# Nanobody recognition of a DUF458 domain

## The target and its site

The target is a DUF458 domain-containing protein from Thermotogaceae, possibly a single domain of it.

Target sequence: MKNPTYGNVDIEAVREIIQDFNDGNPSKIYIGTDSDARDGVVTFATALVVYKIGIGATYFYTLKRERKHYDIFSRLFEETYLSLEMASFAKEMLQLYHPEIHIDVGYNGASRDVLSSVVGYVKGMGYSYKLKPWAFAATKVAHRHTK

Starting nanobody: EVQLLESGGGLVQPGGSLRLSCAASGFTLSKKVMSWVRQAPGKGPEWVSGILSKRGSTYYADSVQGRFTISRDNSKNTLYLQMNSLRAEDTAVYYCARGLGYDISDDGPSLPWISRGQGTLVTVSS

In silico complex, binder last:
């Protein structure tokens, strides 16, 4: 797992950084994935964001690179799946419960069937969600690391 | 309440060494993630090194890796930066800082720090 300042960090370093950032006051947790395709390679970036409103954030990310073609639906589904895997990791390994899942799609940006499928997946796993334009963990934080 | 006081800066020749100190008061330094940040004339702040609270794991910017060493003395509540093999590009005001966060609501990350001292000037003359 990576932090934009420290680089590669192990799970104990992640715990220490989050504990210090929280400073006794729990933060909100946001998780989002974005992807970029270049030269036949798709890079997925998944961000775990620890955020204090009015103060700032710290965050961690993972990268997954694949030489594979994705259509629009399969790419959005893979992004959603990677975010849900991060949510499971945050719960199991970091005791961070109830993250909000950010999905890189707008209410008008996909067919009703596609939107229903990805939203249903997130809700079926028991998580809250946000879409564009509120999905900053995907559209801004994860997006920075797709290149 | 919370105070950070940097010292140990000065004029050195390239290849020389300096040890910076940061005396902390109003909090226990070993219970916080601490950093050194520098600002060269006419440039924005640059993170240099950090030390975590529990295990004391250390981290360095690529530009200083292998030349600088961050440490702390918990009995003196003091943070240190040992700077070796100094170069002209290391010329800056050096600050110790408590905390590290990002603004994620805008067009890019910023590197805010929660509190810092007044800084100590390091000049490396070539």
């Amino acid at each position: 797992m990576k932090n934009p300042t420290y680089g590669n960090v192990d799970i104990e370093a992640v715990r220490e950084i989050i504990q210090d950032f929280n400073d006794g006051n729990p933060s909100k947790i946001y998780i989002g994935t974005d992807s970029d395709a270049r030269d036949g390679v798709v890079t997925f970036a998944t961000a775990l964001v620890v955020y204090k409103i009015g103060i700032g954030a710290t965050y961690f990310y993972t990268l997954k690179r694949e030489r594979k073609h994705y259509d629009i639906f399969s790419r959005l589904f893979e992004e959603t799946y990677l975010s849900l895997e991060m949510a499971s990791f945050a719960k199991e390994m970091l005791q961070l419960y109830h993250p909000e899942i950010h999905i890189d799609v707008g209410y008008n940006g996909a067919s009703r069937d596609v939107l229903s499928s990805v939203v249903g997946y997130v809700k079926g796993m028991g998580y809250s969600y946000k879409l564009k334009p509120w999905a900053f963990a995907a559209t801004k934080v994860a997006h920075r690391h797709t290149k | 309440e919370v105070q950070l006081l940097e010292s140990g800066g000065g004029l050195v020749q390239p290849g020389g060494s300096l040890r910076l100190s940061c005396a902390a008061s109003g909090f226990t330094l070993s219970k916080k993630v601490m950093s050194w940040v520098r600002q060269a004339p006419g440039k924005g702040p640059e993170w240099v090194s950090g030390i975590l609270s529990k295990r004391g794991s250390t981290y360095y910017a690529d530009s200083v890796q292998g030349r600088f060493t961050i440490s702390r003395d918990n009995s003196k509540n003091t943070l240190y930066l040992q700077m070796n093999s100094l170069r002209a590009e290391d010329t800056a005001v050096y600050y110790c800082a408590r905390g590290l966060g990002y603004d994620i609501s805008d067009d890019g990350p910023s590197l805010p720090w929660i509190s810092r001292g007044q800084g100590t000037l390091v000049t490396v003359s070539s």

Numbering runs sequentially along each chain and follows no antibody scheme. The site on the target spans a loop around P4 to Y6, a helix bearing acidic E16 and D20 with D23 just beyond, strand residues from V49 to Y59, and a helical patch with basic K140 and R144. The nanobody's CDR1 and CDR2 loops face the acidic helix, while CDR3 reaches across the strands. All structures are computed, and every statement about binding is a prediction from a modeled interface score, not a measurement.

## The acidic helix and the adjoining strands

Trial 1, K32->P + Y102->F, is far inferior by the score to the starting design. Originally, K32 forms a salt bridge with target D23, and Y102 hydrogen-bonds to target T5 and A57. The variant cannot be placed reliably, so the loss of the charge or the hydroxyl is only a possible cause.

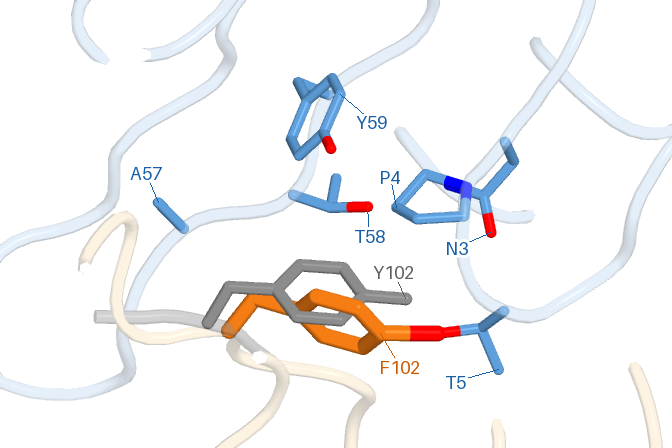
Y102->F beside target P4, T5, A57 and Y59, with the old side chain gray, the new one orange and target residues blue. The close-ups each come from a single predicted structure, whose polar contacts are dashed; a bond that most other predictions lack is treated as absent in the text.

In trial 2, K32->R + V33->I proves superior and becomes the current lead. Arginine pairs with both target D20 and D23, where lysine reached only D23. Isoleucine keeps valine's contact and backbone hydrogen bond with target D20 and also meets I17. The broader charged group and the longer hydrophobic side chain may both help, but their effects are not separated.

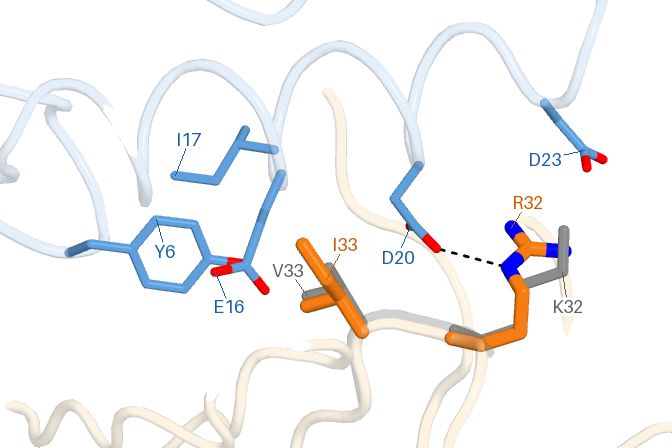
V33->I + K32->R with target I17, D20 and D23.

R32->H + I33->Q, in trial 3, scores about level with the current lead and is not kept. Histidine replaces the salt bridges with a hydrogen bond to target D20, while glutamine trades contact with target I17 for hydrogen bonds to Y6 and D20. The new polar bonds plausibly offset the losses.

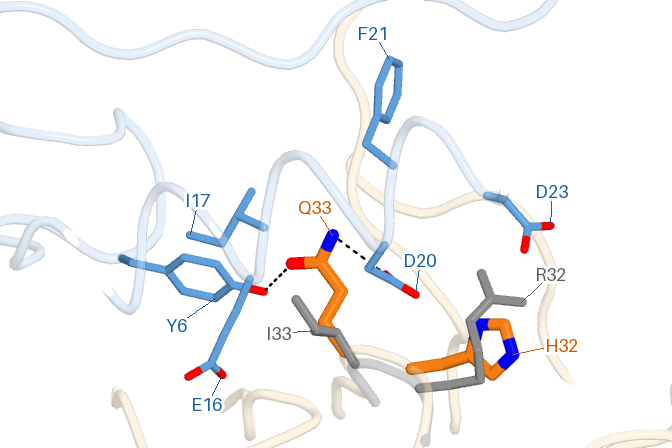
I33->Q + R32->H with target Y6, I17, D20 and D23.

Trial 4 combines R32->G + P112->E and is markedly inferior. Glycine only grazes target D20, and glutamate gives up proline's faint contact with target I55 without finding a lasting partner. The missing salt bridges are the likeliest cause, though a more flexible backbone could contribute.

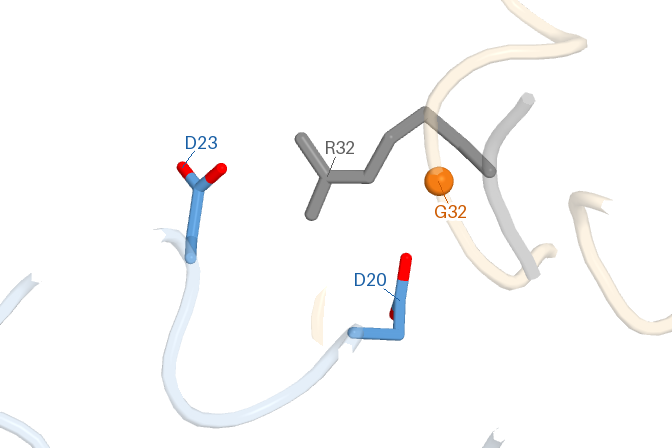
R32->G beside target D20 and D23.

With I33->R + L52->Y, trial 5 is also far inferior by the score. In the current lead, I33 lies against target I17 and D20, and L52 against target A13 and E16. No dependable arrangement emerges for the variant, perhaps because the larger side chains crowd the helix.

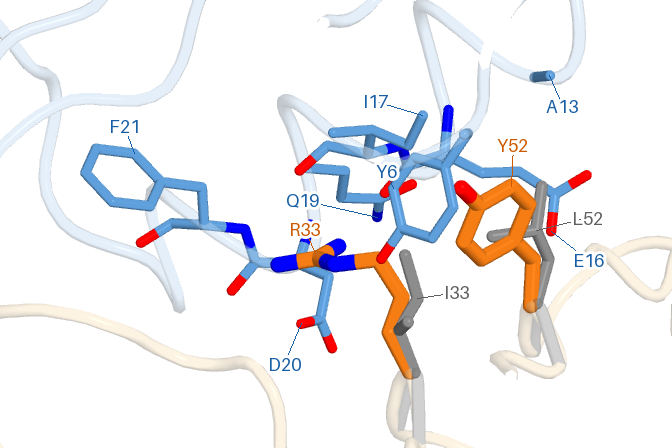
I33->R + L52->Y, laid onto the earlier design's pose, with target A13, E16, I17 and D20.

Trial 6, G101->I + P109->V, leaves the score essentially unchanged, and the current lead stands. Where glycine brushed target F21 and A57, isoleucine rests on I55 and G56; valine, like proline, lies against target R144. Binder S105 and D106 lose contacts with the basic patch, which may cancel any gain.

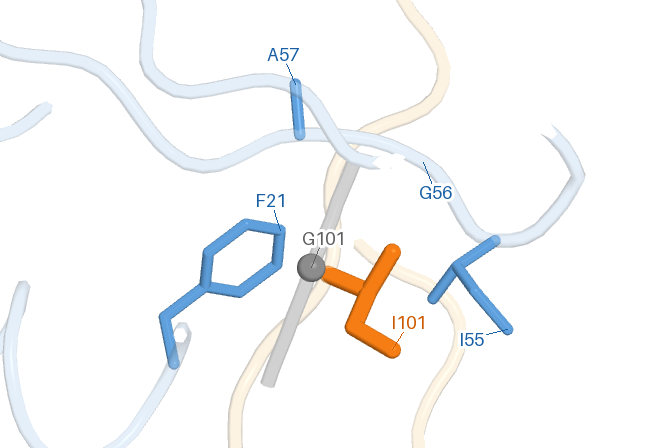
G101->I among target F21, I55, G56 and A57.

L52->H + L100->V makes trial 7 much inferior. The leucines had covered target A13 and E16, and T5 and Y6, respectively. A polar ring or a shorter side chain may fit these surfaces poorly, but the variant's placement is too uncertain to tell.

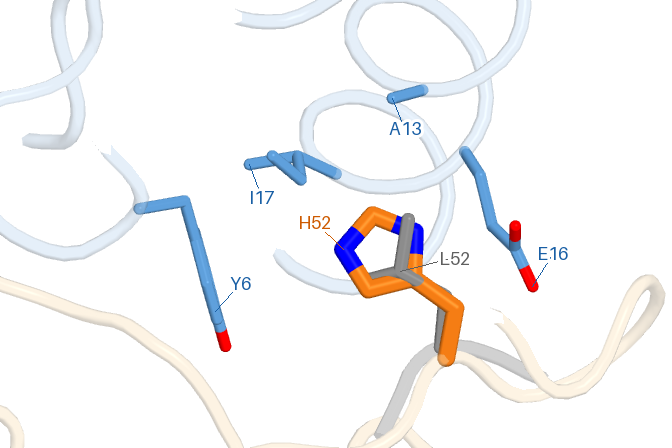
L52->H near target Y6, A13, E16 and I17.

Trial 8 introduces Y102->P + D106->S and is inferior by the score. Position 102 leaves target P4, T5 and Y59 for I55, G56 and A57, and loses its backbone hydrogen bond to A57, plausibly because proline has no amide hydrogen. Serine exchanges aspartate's salt bridge with target K140 for hydrogen bonds to the target backbone at G54 and I55, apparently without making up the loss.

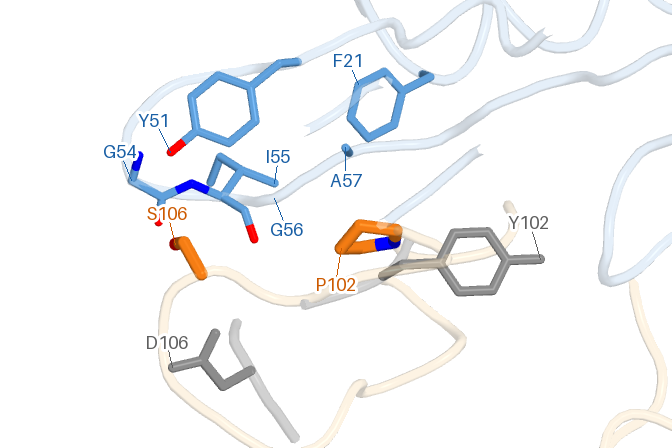
Y102->P + D106->S, with the old binder laid onto the new pose, beside target G54, I55, G56 and A57.

In trial 9, L52->K + S105->N is far inferior. The edits replace a leucine lying on target A13 and E16 and a serine with a backbone hydrogen bond to target R144. The model settles on no trustworthy complex, so there are no new contacts to explain the result.

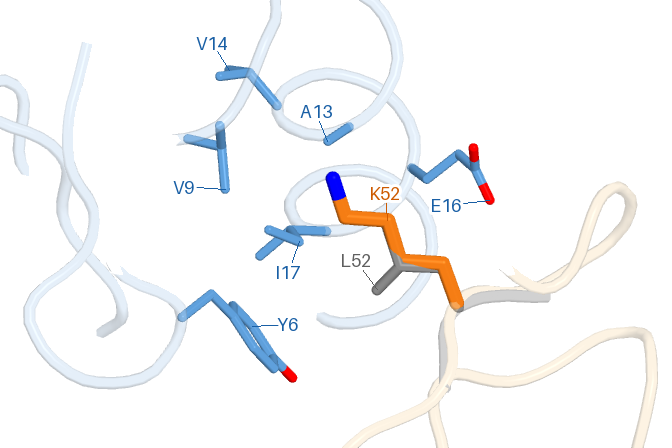
L52->K, laid onto the earlier design's pose, with target A13, E16 and I17.

## CDR3 between the strands and the basic patch

Trial 10, P109->M + P112->T, is superior by the score, and both edits join the current lead. Methionine retains proline's contact with target R144 and extends to target Y59, while position 112 still only skims target I55. Binder I104 and S105 also gain backbone hydrogen bonds to target K140. The gain could come from methionine's reach, or from a loop that settles differently without its prolines.

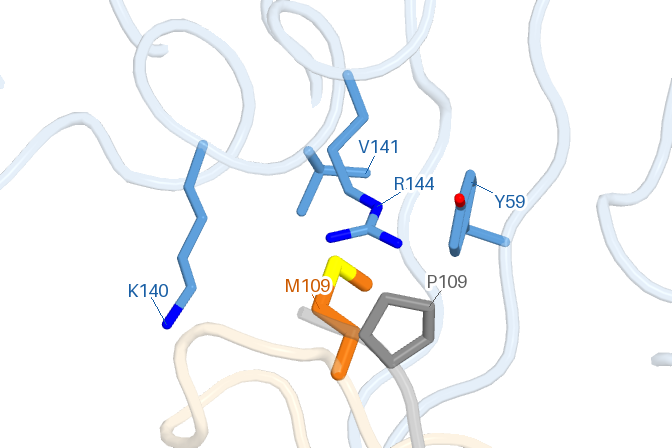
P109->M with target Y59, K140, V141 and R144.

For trial 11, R55->K + M109->F gives a comparable score and is set aside. Phenylalanine keeps methionine's partners and adds target K140 and V141, but lysine fails to maintain arginine's salt bridge with target D10. A gain in one loop may be masking a loss in the other.

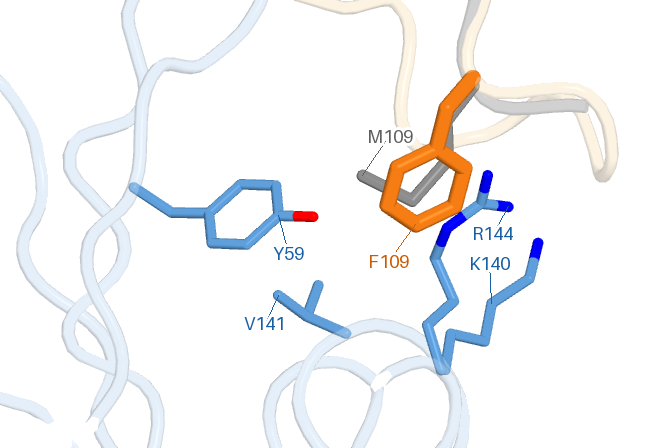
M109->F with target Y59, K140, V141 and R144.

Y102->D + G108->A, in trial 12, roughly ties with the current lead, which is retained. Aspartate loses tyrosine's contacts with target P4 and T5, but keeps the backbone bond to target A57 and forms a salt bridge with R144. Alanine makes a backbone hydrogen bond to that same arginine, which glycine hardly reached. An aromatic ring at position 102 thus seems dispensable.

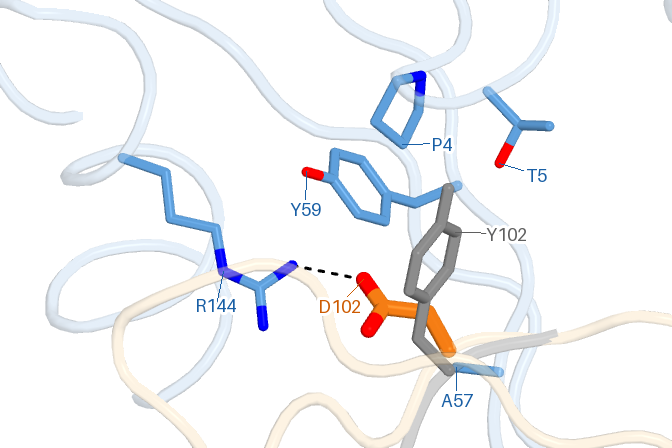
Y102->D with target P4, T5, A57 and R144.

Trial 13 brings Y102->L + S105->E, which is superior and becomes the current lead. Leucine gives up the hydrogen bonds to target T5, fits against target P4 and Y59, and preserves the backbone bond to A57. Glutamate keeps serine's backbone bond to target K140 and adds a hydrogen bond to target Y51. Either the hydrophobic fit or the added bond could account for the improvement.

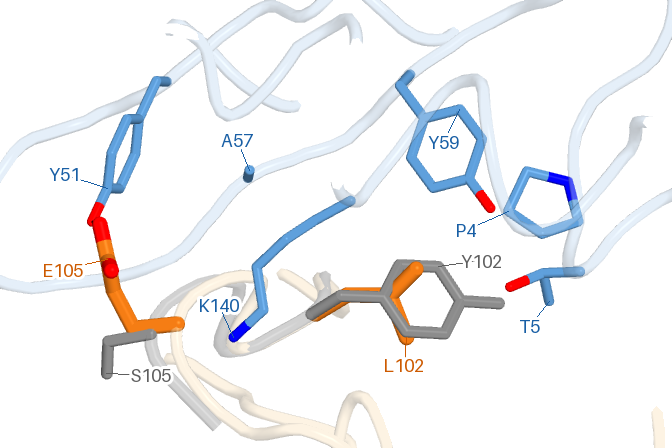
Y102->L + S105->E with target P4, Y51, A57, Y59 and K140.

## Side-chain fit along the helix and at target A57

In trial 14, L52->K + L102->I is far inferior to the current lead. Lysine touches target E16 but not A13, and isoleucine holds target A57 and Y59 but not P4. The nanobody shifts, and its R55 loses salt bridges with target D10 and E16. Every replacement of L52 so far accompanies a large decline, which suggests that leucine helps seat CDR2, although none is tested alone.

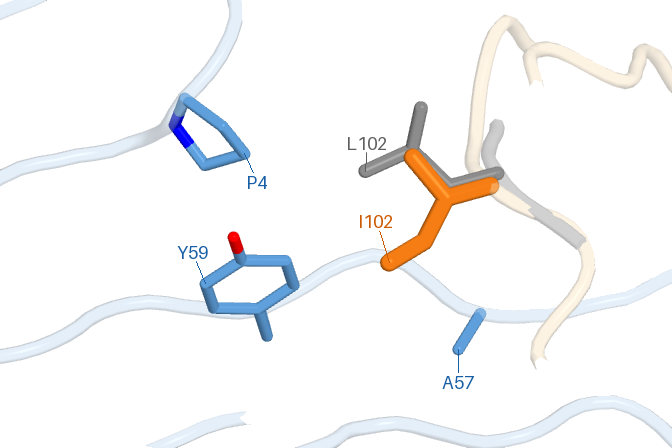
L102->I beside target P4, A57 and Y59.

Trial 15, I33->H + L102->V, is greatly inferior by the score. Both positions keep their backbone hydrogen bonds, yet histidine loses target I17 and valine loses target P4. Like isoleucine, valine branches close to the backbone, a shape that may suit position 102 less well than leucine's.

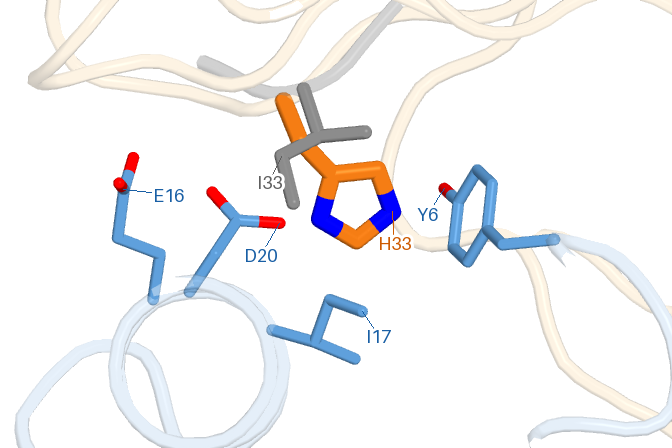
I33->H near target Y6, E16, I17 and D20.

I33->V + L102->P leaves trial 16 far inferior as well. Returning to valine removes the contact with target I17. Proline still meets target P4 and Y59 but lacks the backbone bond to A57, and binder D107 and M109 lose contacts with the basic patch. Together with trial 8, this suggests that the backbone bond helps position CDR3.

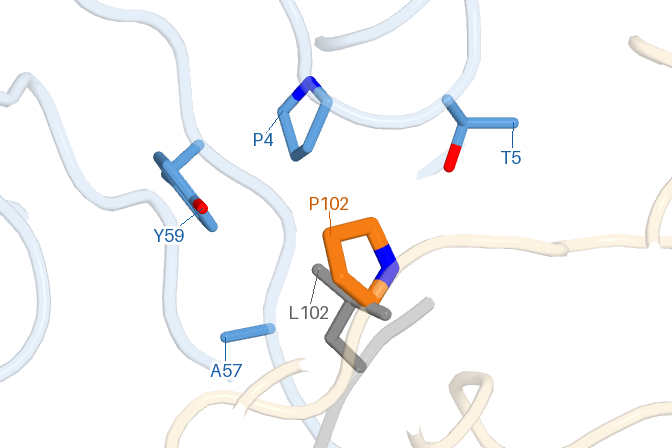
L102->P with target P4, T5, A57 and Y59.

Trial 17, R32->K + I33->E, is inferior by the score. Lysine retains only the salt bridge to target D23. Glutamate gains a hydrogen bond to target Y6, but leaves I17 and places a negative charge near target D20. Repulsion probably contributes, since neutral glutamine is tolerated here in trial 3.

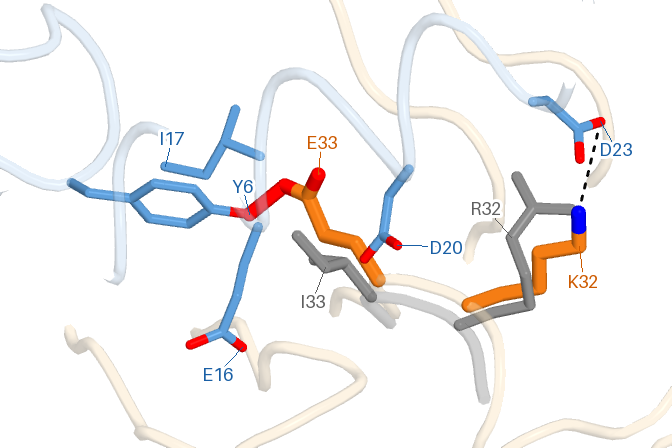
I33->E + R32->K with target Y6, I17, D20 and D23.

## The interface as a whole

The best design is that of trial 13, carrying K32->R + V33->I + Y102->L + S105->E + P109->M + P112->T. It is far superior to the start by the score, and its interface is predicted with confidence.

Its sequence: EVQLLESGGGLVQPGGSLRLSCAASGFTLSKRIMSWVRQAPGKGPEWVSGILSKRGSTYYADSVQGRFTISRDNSKNTLYLQMNSLRAEDTAVYYCARGLGLDIEDDGMSLTWISRGQGTLVTVSS

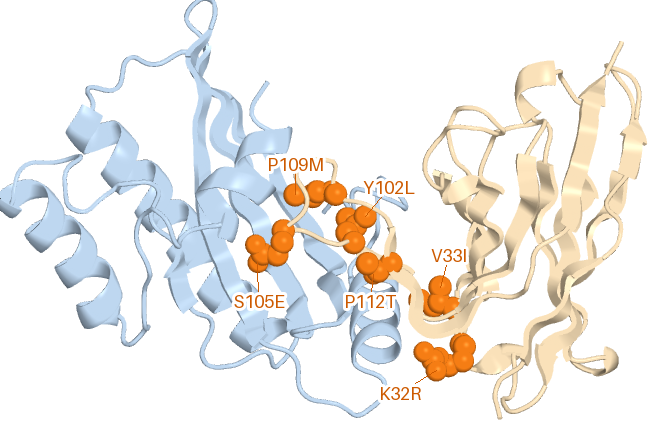
The whole final complex, with the target pale blue, the binder pale orange and side chains that differ from the start as orange spheres.

Because all edits come in pairs, preferences at single positions remain inferences. At the acidic helix, the predictions favor arginines at binder positions 32 and 55, reaching target D20 and D23, and D10 and E16, respectively. Between them they favor aliphatic side chains, isoleucine at 33 and leucine at 52. The binder's unedited W47 and Y59 cover the target loop around Y6.

In CDR3, the predictions favor a residue at 102 that keeps the backbone bond to target A57, with leucine in the best combination. Hydrophobic I104 and M109 supply packing, while acidic E105 and D107 engage target Y51 and K140. The predictions argue against glycine or proline at 32, charged residues or histidine at 33, aromatic or charged replacements at 52, and proline, valine or isoleucine at 102.